# Tuning a minibinder against a bacterial Tudor domain protein

The starting design is a 76-residue minibinder that lays its first strand alongside a strand of its target, with two more strands and a helix supplying contacts around that pairing. The target is the hypervirulence associated protein TUDOR domain-containing protein from Paracoccus denitrificans.

Target sequence: MARRFKVGDHVRWNSEAGRVSGTIIAVHASDFDYKGHTHRATADDPQYEIKSDKTDHIAAHKGSALDLA

Starting binder: SNNRLVVYIRPAPGATDADVRRARDAIARAMGPDFDVRARLRRRRGTTYLYIYARRRTPPVPDDDDRFLDAVARLR

Computed backbone of the complex, before any changes:
Amino acid sequence: MARRFKVGDHVRWNSEAGRVSGTIIAVHASDFDYKGHTHRATADDPQYEIKSDKTDHIAAHKGSALDLA
Amino acid sequence: SNNRLVVYIRPAPGATDADVRRARDAIARAMGPDFDVRARLRRRRGTTYLYIYARRRTPPVPDDDDRFLDAVARLR
Repeated sequence: MARRFKVGDHVRWNSEAGRVSGTIIAVHASDFDYKGHTHRATADDPQYEIKSDKTDHIAAHKGSALDLA
Repeated sequence: SNNRLVVYIRPAPGATDADVRRARDAIARAMGPDFDVRARLRRRRGTTYLYIYARRRTPPVPDDDDRFLDAVARLR
């Protein structure tokens, strides 16, 4: 089952620092460049920019890496 | 809660205002008359994207986000 998210959803995922949470601030439905890397995205498999709850960091992840929190 | 469905996609190279209007119109036809649909070019972190949003004028129903992303997929 493909998990879909939208701007404003609160989500949780695994990072190198442990399990973290944040809020989706952007949805990409095509490839995009972020922090020096190309992130693959399509409308069927989008990527999400997420603002961390505890820091000013923004992460980019596919929906498969995220759980609704 | 947010009633707006939004997405960034990369525009075709050399995209014009007419291309943006065509994309907006295609999404509006797919979503139906209950939606307000808008599209524009937006610059974000040095890159220009086509930014599309759709908002149902009534409370959202369960399959709106799937219909929206399916319509975006058909823009290619």

On the binder's first strand, Y8 forms backbone hydrogen bonds with target V27 and A29, while its neighbours rest against target K6, V7, V27 and A29. Binder R44 and R45 both form salt bridges with target E49, and the binder's second helix lies against target R4 and A43.

Every structure here is a prediction, and every binding outcome is inferred from those models without any measurement. Each round makes one mutation in the parent sequence, meaning the best design so far.

## Round 1: V6R

V6R leaves predicted binding about the same, so the parent sequence stays. On the binder's first strand, valine and arginine both lean on target V7. The hydrocarbon stretch of arginine may be an adequate substitute for valine, while its charge finds no partner.

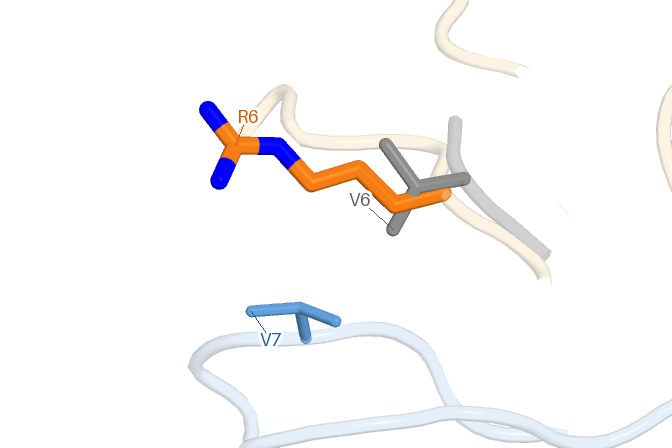
V6R beside target V7, with the old side chain in gray, the new one in orange and the target in blue. Dashes in these pictures mark polar contacts in a single prediction; the description keeps to bonds found in a majority of the models.

## Round 2: V72I

With V72I, predicted binding is stronger, and the mutation is carried forward. This position on the binder's second helix sits against target A43 before and after. Isoleucine keeps valine's branched, nonpolar character and adds a carbon, which plausibly fills the space beside the small alanine more snugly.

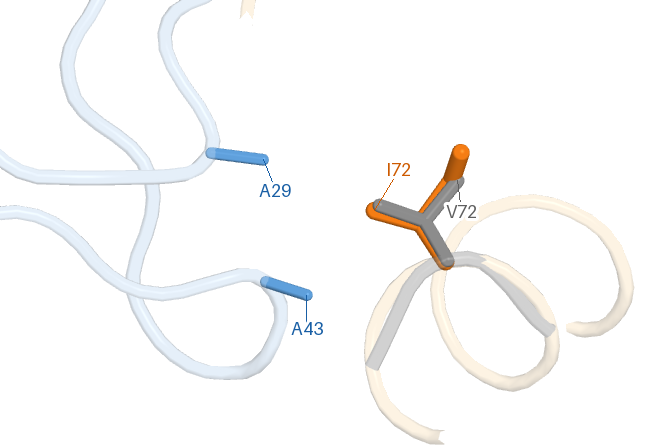
V72I with target A29 and A43.

## Round 3: D66T

D66T weakens predicted binding and is dropped. The aspartate, also on the second helix, holds target R4 through a salt bridge and a hydrogen bond involving the backbone. Threonine only grazes that arginine. It is polar but neutral, so the missing charge pair is a likely cause.

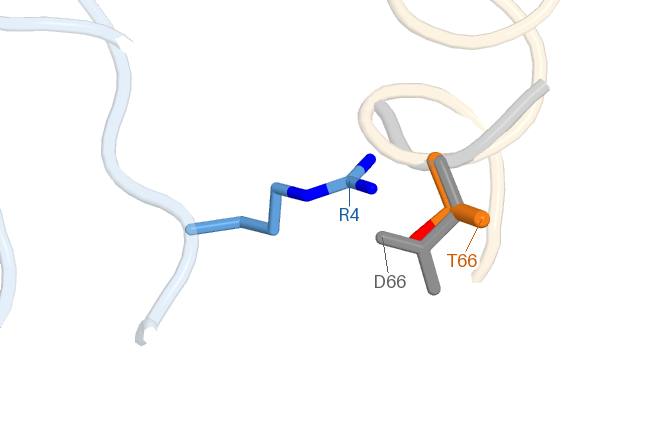
D66T next to target R4.

## Round 4: D65A

Predicted binding is stronger with D65A, which joins the parent sequence. This second-helix aspartate only brushes target R4, and the alanine only brushes target K6, so direct contacts explain little. One possibility is that removing a charge from the binder's run of aspartates eases internal repulsion, while alanine's preference for helices steadies the segment.

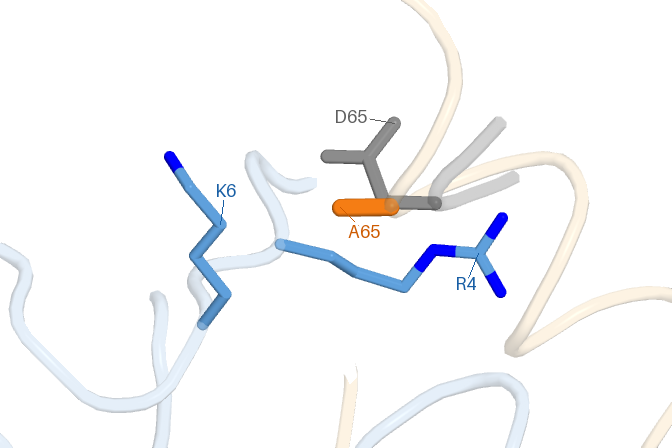
D65A with target R4 and K6.

## Round 5: R44V

R44V makes predicted binding much weaker and is discarded. Arginine reaches from the binder's second strand to form a salt bridge with target E49, whereas the short, uncharged valine keeps no consistent contact with the target. Elsewhere, binder N2 stops resting against target K6. The broken bridge is the most direct explanation.

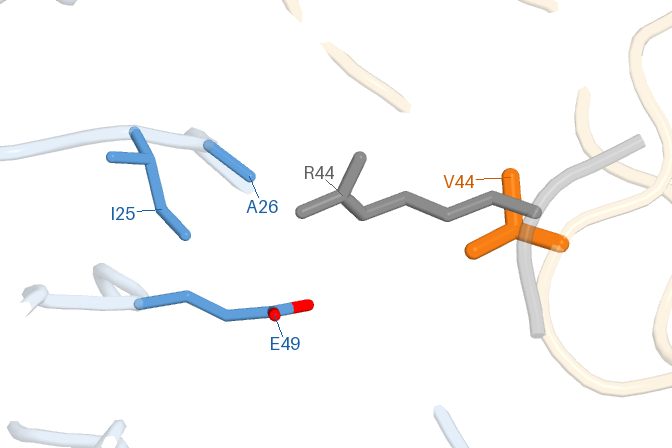
R44V with target I25, A26 and E49.

## Round 6: R44I

R44I also gives much weaker predicted binding, leaving the parent sequence unchanged. The bridge to target E49 disappears, and isoleucine establishes no lasting contact in its place. A slightly larger nonpolar side chain apparently cannot make up for arginine's reach and charge.

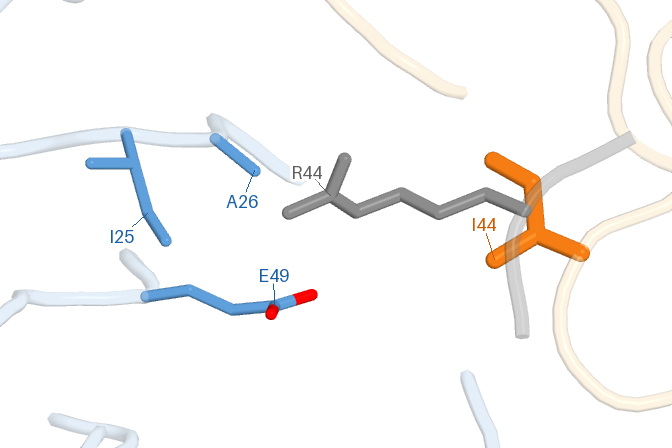
R44I with target I25, A26 and E49.

## Round 7: R45Q

With R45Q, predicted binding is weaker, so the arginine stays. From its loop on the binder, R45 lies against target Y34 and pairs with target E49. Glutamine makes only glancing contact with either. It can donate hydrogen bonds, but the longer, positive arginine probably better suits a site that combines an aromatic ring with a carboxylate.

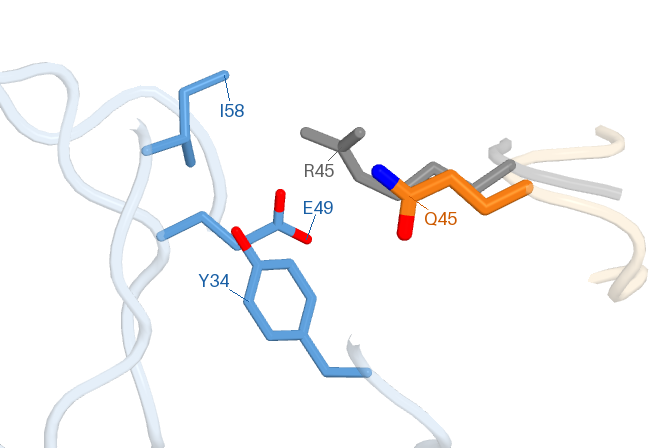
R45Q among target Y34, E49 and I58.

## Round 8: N2A

Predicted binding becomes far weaker with N2A, and the mutation is rejected. Near the binder's N terminus, the asparagine touches target K6 and hydrogen-bonds to the backbone of target V7. Alanine's side chain cannot make such a bond, which may release this end of the binder. The variant cannot be placed reliably on the target, however, so its contacts are unknown.

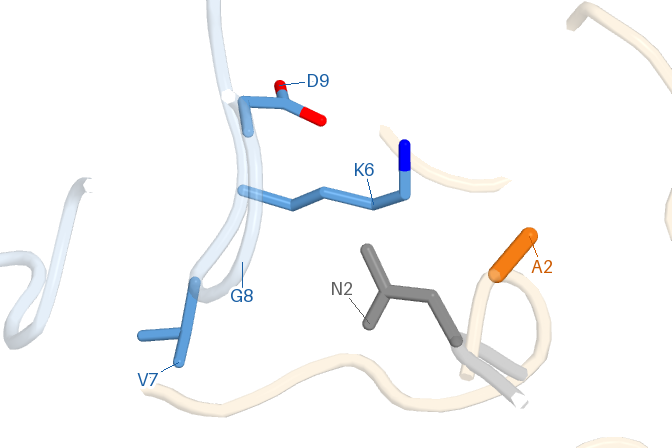
N2A, overlaid on the earlier design's pose, with target K6, V7, G8 and D9.

## Round 9: A73L

A73L sharply weakens predicted binding and is not kept. The alanine on the binder's second helix just skims target A43 and D44, and the leucine variant has no dependable bound arrangement. The extra bulk may crowd the place where the helix meets this target loop, although no modelled contact establishes that.

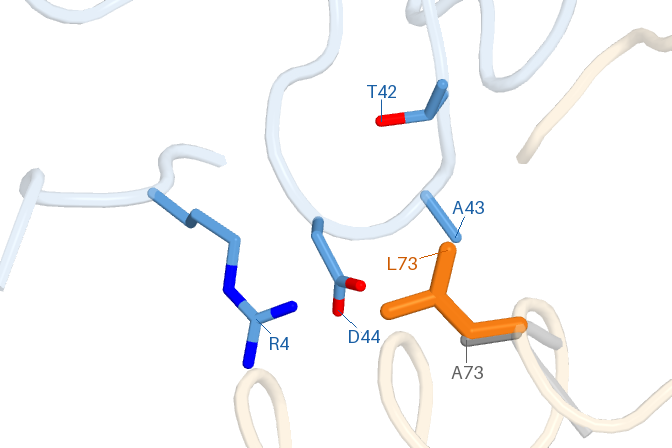
A73L, overlaid on the earlier design's pose, with target R4, T42, A43 and D44.

## Round 10: L5F

For L5F, predicted binding is much weaker, and the parent sequence keeps its leucine. Both side chains sit against target K6 from the binder's first strand, so the contacts do not explain the loss. A broad, rigid ring may simply fit less comfortably here.

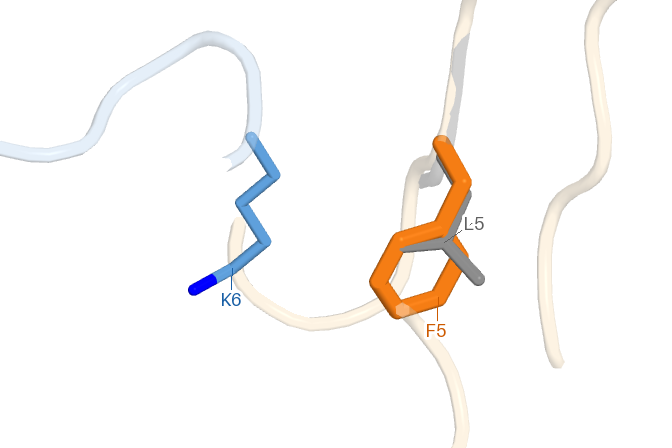
L5F beside target K6.

## Round 11: V6Y

V6Y strengthens predicted binding and becomes part of the parent sequence. Tyrosine rests on target V7, as valine does. The contact changes are elsewhere: binder R10 gains a hydrogen bond to the backbone of target D31, while binder N2 loses its packing against target K6.

The ring may cover target V7 more fully and subtly reseat the strand. Since arginine makes no appreciable difference at this position in round 1, size alone is unlikely to be the reason.

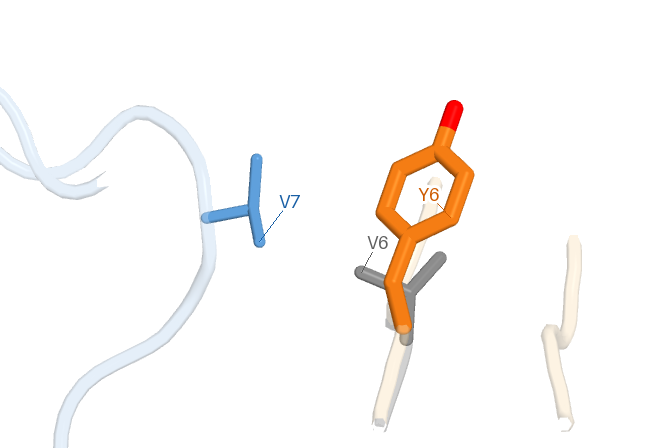
V6Y beside target V7.

## Round 12: R44I

Repeated on the updated parent sequence, R44I again makes predicted binding far weaker and is set aside. The parent's arginine still bridges to target E49, and this time the variant yields no trustworthy placement at all. The design appears to depend on R44 even with tyrosine at binder position 6.

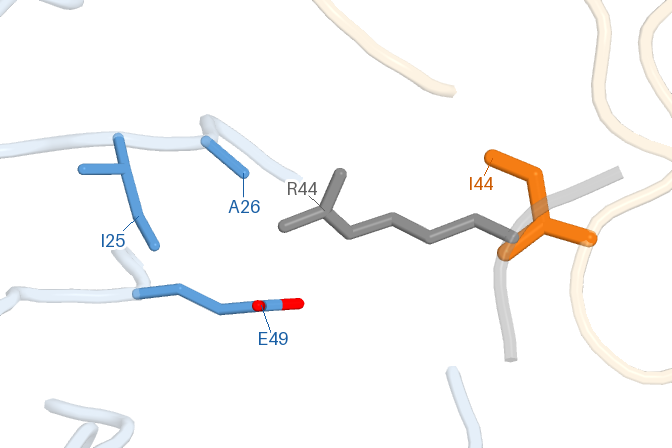
R44I shown with target I25, A26 and E49.

## Round 13: L5Q

Predicted binding is essentially unchanged by L5Q, which is not adopted. Leucine lies against target K6, while glutamine hardly reaches it. That this contact can loosen at no evident cost suggests it contributes little, or that glutamine compensates in a way the contacts do not show.

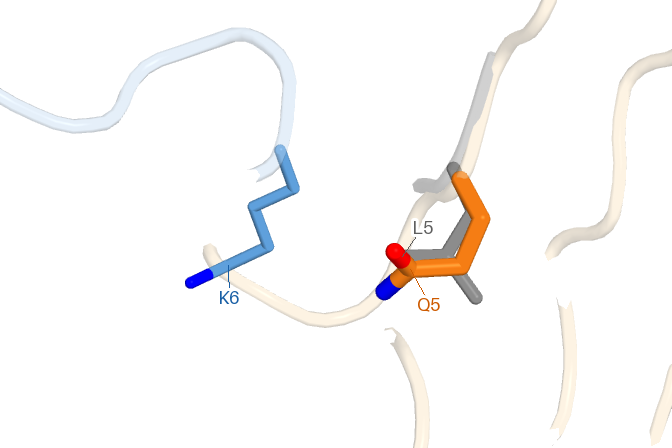
L5Q next to target K6.

## Round 14: L5V

L5V leads to much weaker predicted binding and is dropped. Valine keeps leucine's contact with target K6, and binder N2 even regains its own contact with that lysine, so the contacts offer no clear cause.

Shape may be what unites the results at position 5. Leucine and glutamine are both flexible, medium-sized and unbranched at the first side-chain carbon. Valine branches right beside the backbone, and phenylalanine carries a bulky ring.

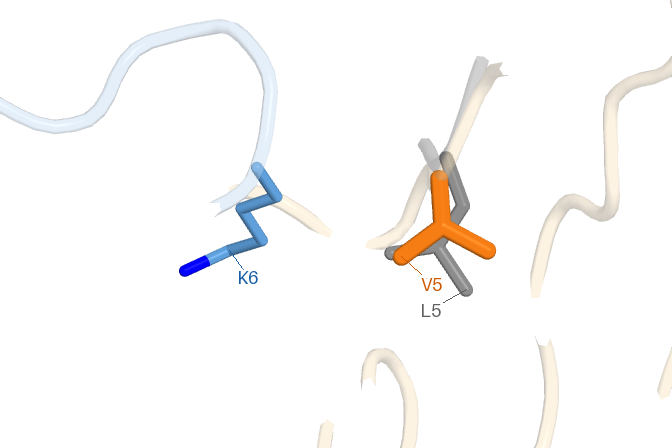
L5V with target K6.

## Round 15: R44Y

With R44Y, predicted binding is far weaker, and the parent sequence stands. The mutation removes the arginine that pairs with target E49, and the variant's position on the target is uncertain. Tyrosine offers length and a hydroxyl group but, like valine and isoleucine, no positive charge. That shared lack points to the salt bridge as the important feature.

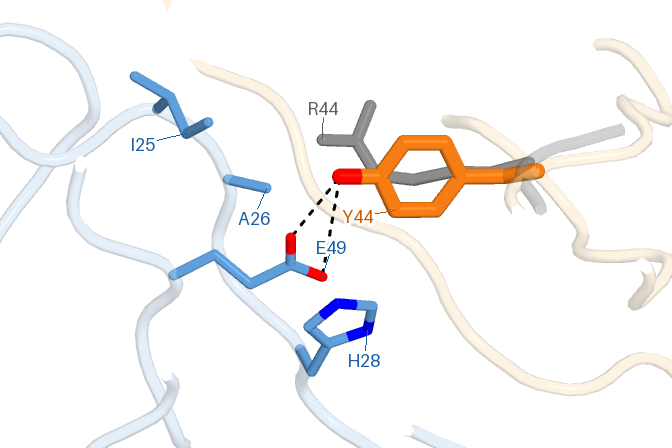
R44Y with target I25, A26, H28 and E49.

## Round 16: D70E

D70E greatly weakens predicted binding and is discarded. In the current parent sequence, this second-helix aspartate forms a salt bridge with target R4, despite lying near the similarly charged target D44. Glutamate scarcely contacts R4, and binder D66 loses its bridge to that arginine too. The charge is conserved, so geometry is the likely issue: one extra methylene seems enough to disturb both pairings.

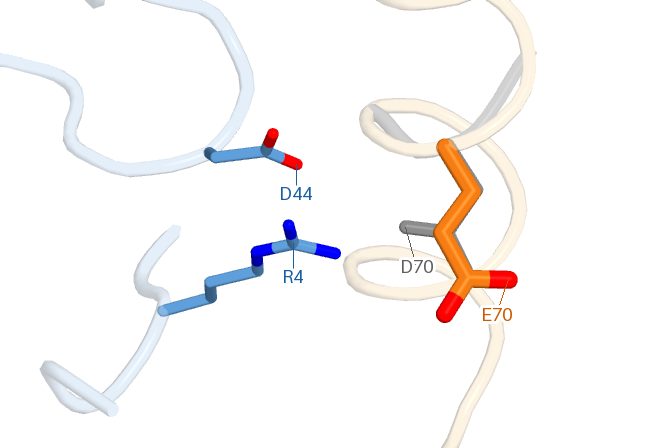
D70E with target R4 and D44.

## Round 17: R10Y

Predicted binding is much weaker with R10Y, so it is not carried forward. In the loop after the binder's first strand, R10 makes a backbone hydrogen bond to target S30 and also bonds to the backbone of target D31. The tyrosine variant gives no reliable complex to inspect. Arginine is flexible and rich in hydrogen-bond donors, and a stiff ring may be unable to meet this target loop in the same way.

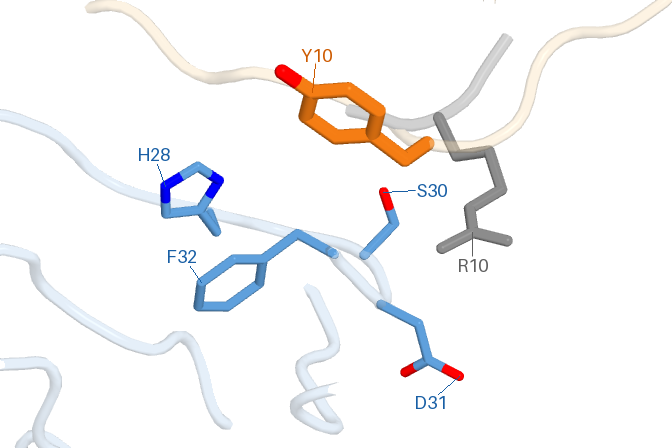
R10Y with target H28, S30, D31 and F32.

## The final design

The best design combines V6Y+D65A+V72I. Its predicted binding is much stronger than that of the starting design, and its interface is modelled with confidence.

Final binder: SNNRLYVYIRPAPGATDADVRRARDAIARAMGPDFDVRARLRRRRGTTYLYIYARRRTPPVPDDADRFLDAIARLR

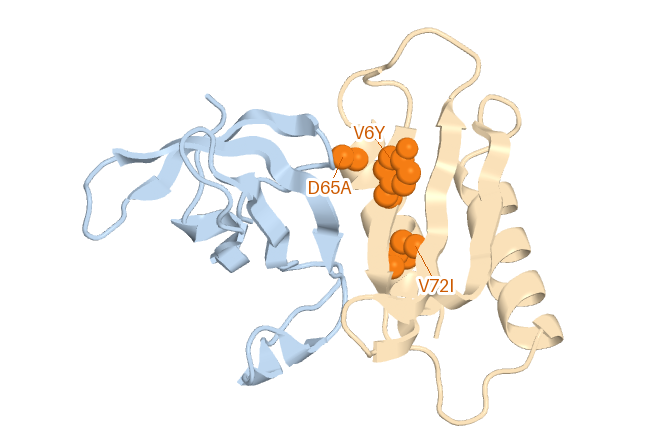
The whole final complex, with the target in pale blue, the binder in pale orange and the side chains that differ from the start as orange spheres.

## What this target wants from a binder

The predictions favor a paired strand supported by well-placed charges. Binder Y8 bonds to the backbone of target V27 and A29, binder V7 and I9 add nonpolar packing, and binder Y49 rests against target H28 and F32. These positions are never mutated, so their roles come from the models alone.

Among the tested positions, the predictions favor arginines at binder 44 and 45 for target E49, and at binder 10 for the target's S30 and D31 loop. Target R4 is best served by aspartates at binder 66 and 70. The predicted gains come from tyrosine at binder 6 against target V7, isoleucine at binder 72 against target A43, and alanine at binder 65, which lies against target K6 in the final model.

On the binder, the predictions argue against removing the charge at 10, 44, 45 or 66, lengthening the acid at 70, or putting a residue as large as leucine at 73. Position 5 accepts leucine or glutamine but fares poorly with valine or phenylalanine. Asparagine is favored over alanine at position 2, although that comparison comes from an earlier parent sequence and N2 is not among the final interface contacts.